Designing a minibinder against an IrrE N-terminal-like domain

The binder covers a surface made mostly of beta strands and neighbouring loops, where aromatic and aliphatic side chains lie beside arginines. This surface belongs to an IrrE N-terminal-like domain-containing protein from Bacillaceae.

The target sequence, possibly one domain of that protein: MNYQFTPLEDSVRYLYQKLHINVPSQIDMISIASNLGIWLHFVDFESAAIDRNGLYSILINRSLSSQQQWEDFGHELGHVLFHCGHQWFLPEGFIAYQENKANNFALQFCVPTFMLLKLSPPPTKREFIHEVSTTFNVTPLFASRRIEHFENQILGITYSQKFREAISSC

The starting minibinder, 75 residues long: MFRYDFIFFSPEVYRRFFRRALRLFERGYSPSEIFEYFADIYSRSGLTPEENREAQIDTVLMLQDAYREYERRRR

In silico complex, binder last:
Amino acid sequence: MNYQFTPLEDSVRYLYQKLHINVPSQIDMISIASNLGIWLHFVDFESAAIDRNGLYSILINRSLSSQQQWEDFGHELGHVLFHCGHQWFLPEGFIAYQENKANNFALQFCVPTFMLLKLSPPPTKREFIHEVSTTFNVTPLFASRRIEHFENQILGITYSQKFREAISSC
Amino acid sequence: MFRYDFIFFSPEVYRRFFRRALRLFERGYSPSEIFEYFADIYSRSGLTPEENREAQIDTVLMLQDAYREYERRRR
């Protein structure tokens, strides 16, 4: 199967390449923030992102597990990189749209496609969830959501290839 | 979540803390070190949890202002 990267997946791959991160063991949240020029602070309240005068800060709830902190970092980084307005002035539906974009970014940033493709999936989905969770330091729920997204991408590619092959042989 | 206005600092508190933050940047302290310096002050100040949250957010905003001034002075 030739996996076809989406624009977001390509952007994440490029970002990791610029950071010289090629394998999961090289992932370090503090180093990533530093190399991106994003200030990282640990706080006693819910995680957030702040933009002021073109400087970005990510605040991470220090009481969370390391897995949840990594997931929160991915979510807030999604806001930093792809923010298209101030939430204070936005309609409720647009705020939900921005949160969905940040969640989708977090899934693909915290468990990057180019690294995920290098794994040999084990025989069961339960085992695959565990492997992704431990390899990328994410919760089992997050790993499950990521694998579902990944499998849906593969299904979409497969059907598109079969359609193009069918019309070409005519 | 993005923040654009101070919610806890009075103008007098802002000016005092801004000057201190600027001096700490000039001494070579990192943004993280300076944030922890202020967070430690708040932890000893008897603030409610909400006041502490607001003070810490305002500190981040103030540090971003102080860092811009620090950069300007180095040029």

Helix 3 of the binder supplies most of the contacts, touching target residues that include W39, F45, I50, R52 and L55, while helix 2 meets the target's W39, H41, V43 and R62. Every structure and outcome here comes from computation, with nothing measured. Each variant is compared with the parent sequence, meaning the best design up to that point.

1. Q: What does L61F do in the binder's helix 3? A: Predicted binding is weaker. Leucine rests against target R52, and phenylalanine keeps that contact while also reaching I50. The ring may fit this space less comfortably despite touching more of the target. Leucine stays.

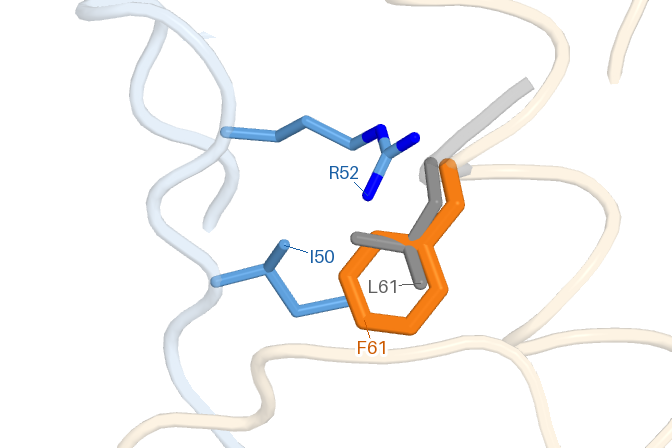
L61F beside target I50 and R52, with the old side chain in gray, the new one in orange and target residues in blue. Throughout, dashed lines are the polar contacts of just the one model drawn; the discussion ignores those that don't recur across predictions.

2. Q: How does F35V, in helix 2, fare? A: It underperforms badly in silico. Phenylalanine lies against target H41 and V43, whereas with valine the model cannot place the binder reliably. A short, beta-branched side chain may fail to reach this patch, or may support the helix poorly.

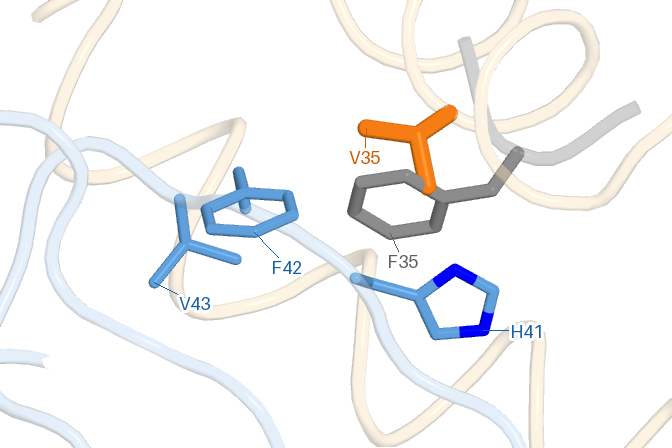
F35V laid onto the parent's pose, with target H41, F42 and V43.

3. Q: What follows from reversing a charge in helix 3 with E50R? A: Computed binding goes up. Neither side chain touches the target consistently, although the binder's M1 gains contacts with target D51, Y56 and V80. The effect may be indirect, since no contact at position 50 explains it. E50R joins the parent sequence.

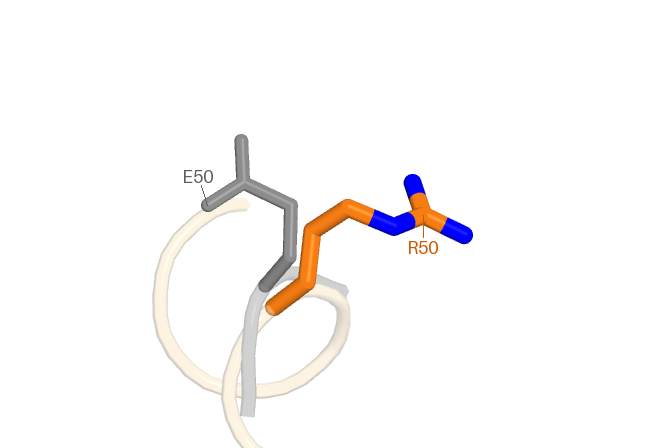
E50R, with no target residue near enough to be drawn.

4. Q: How does the new parent respond to L61Y? A: The predicted effect is strongly negative. Tyrosine touches target I50 as well as leucine's partner R52, but the binder shifts and its M1 loses the contacts just gained. Together with L61F, this suggests that an aromatic ring is too bulky here.

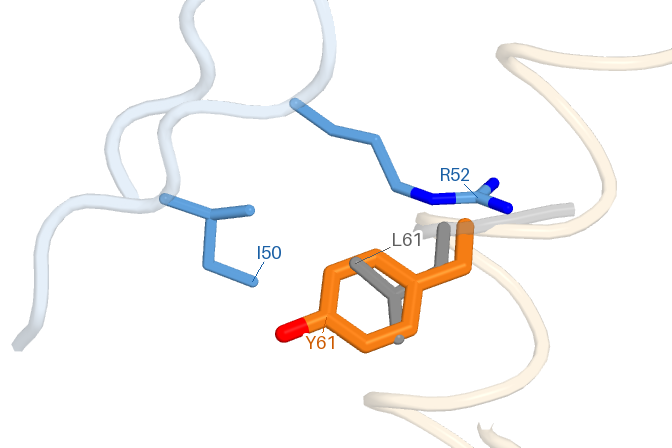
L61Y with target I50 and R52.

5. Q: What happens when D65N turns an acid in helix 3 into an amide? A: The variant is much less likely to bind, by the model. Aspartate forms a salt bridge with target R52 and a hydrogen bond with N53. Asparagine only hydrogen-bonds to R52, and the binder's M1 again loses contacts. Because the two side chains are similar in shape, the missing charge is the likely cause.

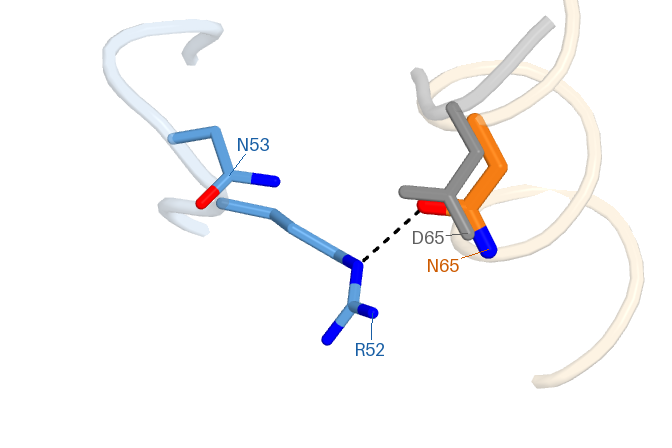
D65N with target R52 and N53.

6. Q: What comes of adding a carbon in helix 3 with V60L? A: Computed binding goes down sharply. In this parent, valine touches target H41 and I50, and leucine adds W39, S57 and L59. Contacts near the binder's N terminus rearrange, its L63 leaves target W39, and its Y67 leaves target L55. The extra bulk may lift the rest of the helix away.

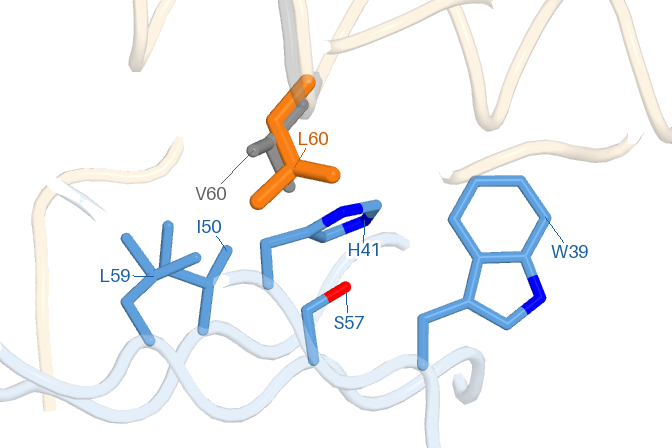
V60L among target W39, H41, I50, S57 and L59.

7. Q: How does M1Q, at the tip of the binder's N-terminal loop, compare? A: Predicted binding is about the same. Methionine's packing against target A49, D51, Y56, H79, V80 and H83 gives way to a hydrogen bond with E99. The binder's F2 gains contacts with target A49, I50 and D51, perhaps compensating, while its Y67 and R68 lose some packing. The parent keeps methionine.

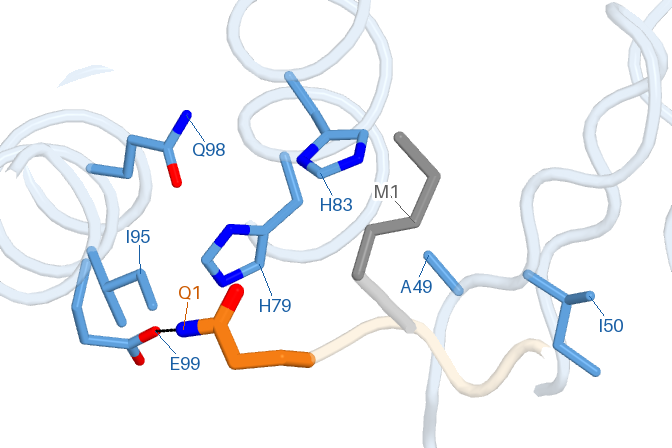
M1Q with nearby target residues, including A49, H79, H83 and E99.

8. Q: What is the effect of shortening a polar side chain in helix 3 with Q64S? A: This variant outperforms the parent in silico. Glutamine touches target W39, R52 and L55 and hydrogen-bonds to the L55 backbone. Serine retains only the packing with R52 and L55, and the binder's R68 loses a hydrogen bond to the backbone of target G54. These losses do not explain the gain, though a small residue may let the helix settle more easily. Q64S is carried forward alongside E50R.

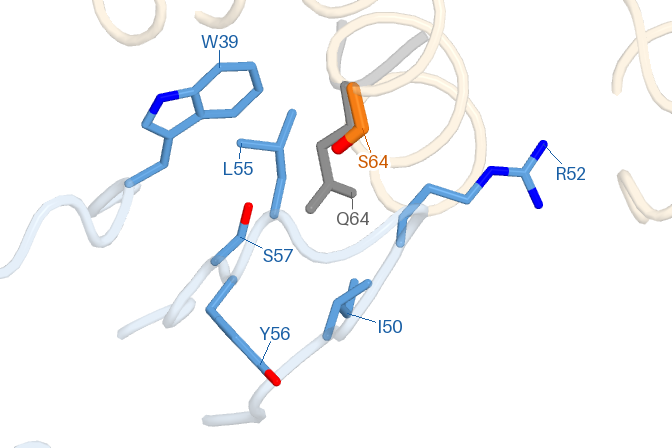
Q64S among target W39, I50, R52, L55, Y56 and S57.

9. Q: With that serine in place, what does D65Q do next door? A: Predicted binding is far weaker. The salt bridge to target R52 disappears, glutamine finds no lasting partner, and the binder's F25 loses touch with target W39. A longer amide apparently cannot stand in for the charge either.

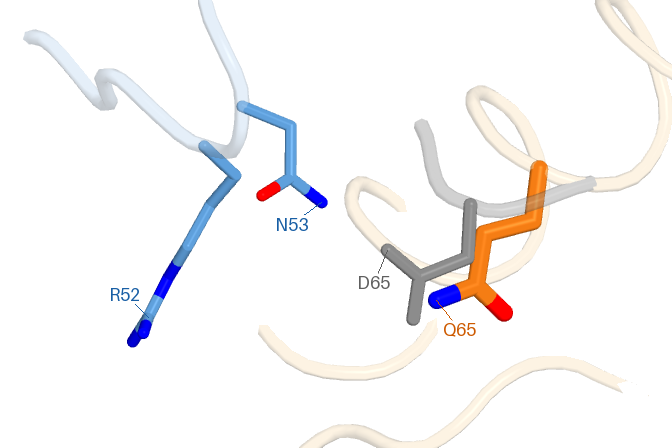
D65Q with target R52 and N53.

10. Q: What about the charge reversal E36R in helix 2? A: Computed binding holds roughly level. Glutamate forms a salt bridge with target R62, while arginine makes no persistent contact. This ion pair seems dispensable, perhaps because water screens it. The substitution is not kept.

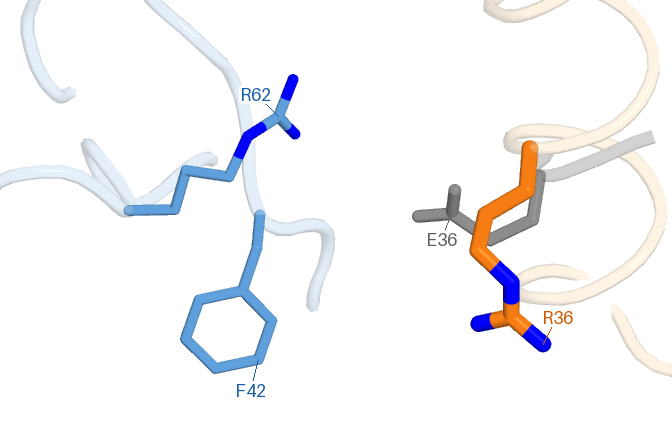
E36R with target F42 and R62.

11. Q: How does D5W, in the binder's N-terminal loop, turn out? A: The predicted effect is roughly neutral. Neither aspartate nor tryptophan stays in contact with the target, so the large ring probably has nothing to add to the interface. The parent sequence is unchanged.

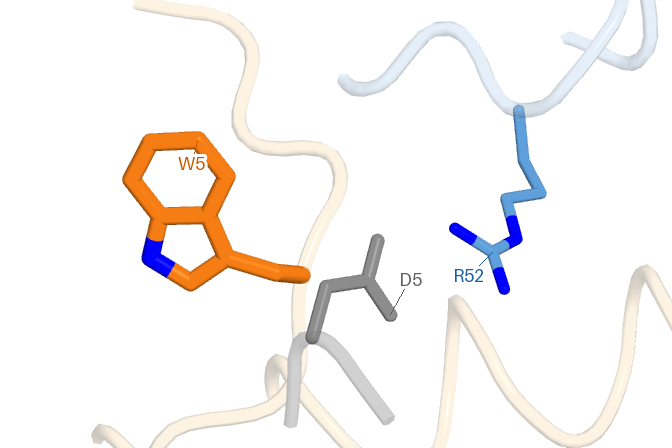
D5W with target R52.

12. Q: What happens when I57M exchanges one hydrophobic residue for another in helix 3? A: It underperforms by a wide margin in silico. Isoleucine leans on target F45, and methionine reaches both F45 and I50. The binder's Q56 gains hydrogen bonds to target D44, but its L63 comes off target W39. The branched, less flexible isoleucine may seat the helix better along its length.

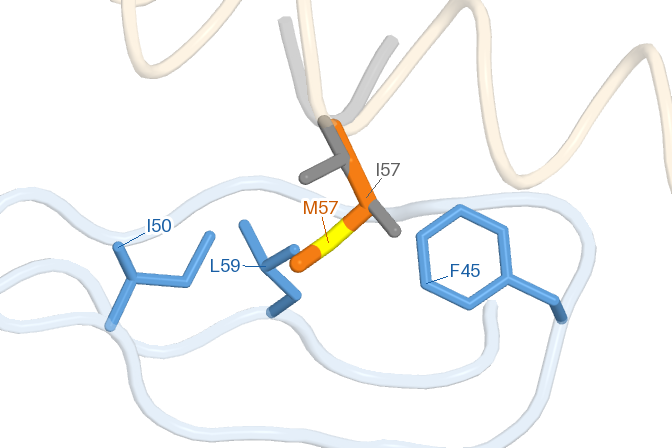
I57M with target F45, I50 and L59.

13. Q: Back in helix 2, where does F35M leave the design? A: It is about as likely to bind as the parent, by the model. Methionine keeps phenylalanine's contact with target H41 and gives up V43. Set beside F35V, this suggests that reach or helix compatibility matters more than aromaticity. Phenylalanine is retained.

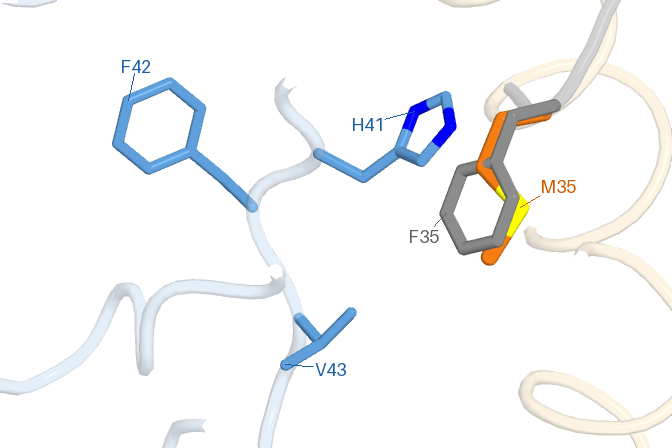
F35M with target H41, F42 and V43.

14. Q: What does an aromatic substitution, D65Y, do in helix 3? A: Computed binding drops steeply. Tyrosine lies against target N53 in place of aspartate's salt bridge with R52, and the binder's S64 also loses contact with that arginine. All three neutral replacements point to a need for the negative charge.

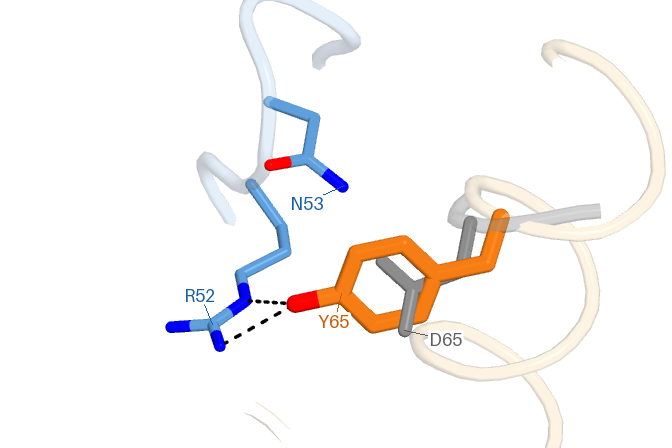
D65Y with target R52 and N53.

15. Q: And what of S64D, one position earlier in the helix? A: Predicted binding is much weaker. Aspartate touches target R52 and L55 just as serine does, so the contacts alone give no explanation. One possibility is the cost of partly burying a charge beside target L55 and the binder's already negative D65. Serine stays.

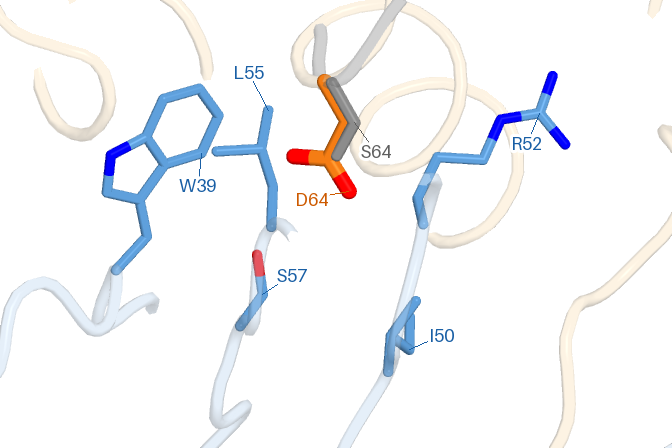
S64D among target W39, I50, R52, L55 and S57.

The best design overall is E50R+Q64S, which outperforms the starting binder in silico and has a confidently predicted interface.

Its sequence: MFRYDFIFFSPEVYRRFFRRALRLFERGYSPSEIFEYFADIYSRSGLTPRENREAQIDTVLMLSDAYREYERRRR

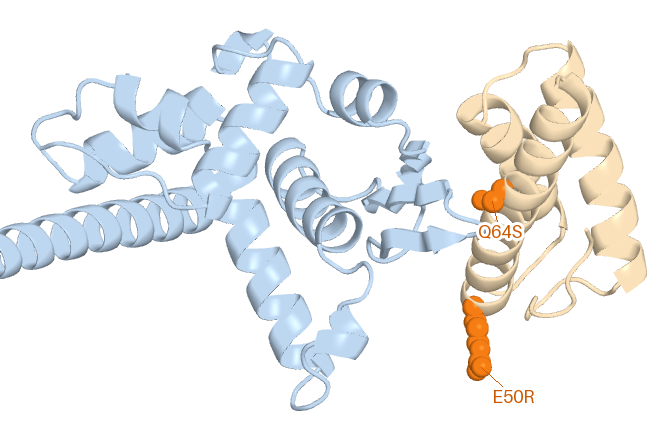
The final complex, with the target in pale blue, the binder in pale orange and the side chains changed by E50R+Q64S as orange spheres.

The predictions favor a binder that lays helix 3 across the target's strands and pairs an aspartate at position 65 with target R52. Around that pair, binder I57 meets target F45, V60 meets target I50, and L61 meets target R52. The binder's F25, P31, L63 and Y67 gather around target W39, though no variant tests them.

Among the binder side chains tried, the model prefers isoleucine at 57, valine at 60, leucine at 61 and a small, neutral serine at 64. Position 35 takes a long hydrophobic residue, either phenylalanine or methionine, against target H41. Arginine is favored at 50 for reasons that remain unclear, while positions 1, 5 and 36 tolerate the substitutions made there.

The predictions argue against neutralizing position 65, placing an acid at 64, shrinking 35 to valine, or putting longer or bulkier side chains at 57, 60 and 61. At those last three positions, every replacement touches more of the target and still lowers predicted binding, which suggests that fit matters more on this surface than added contact.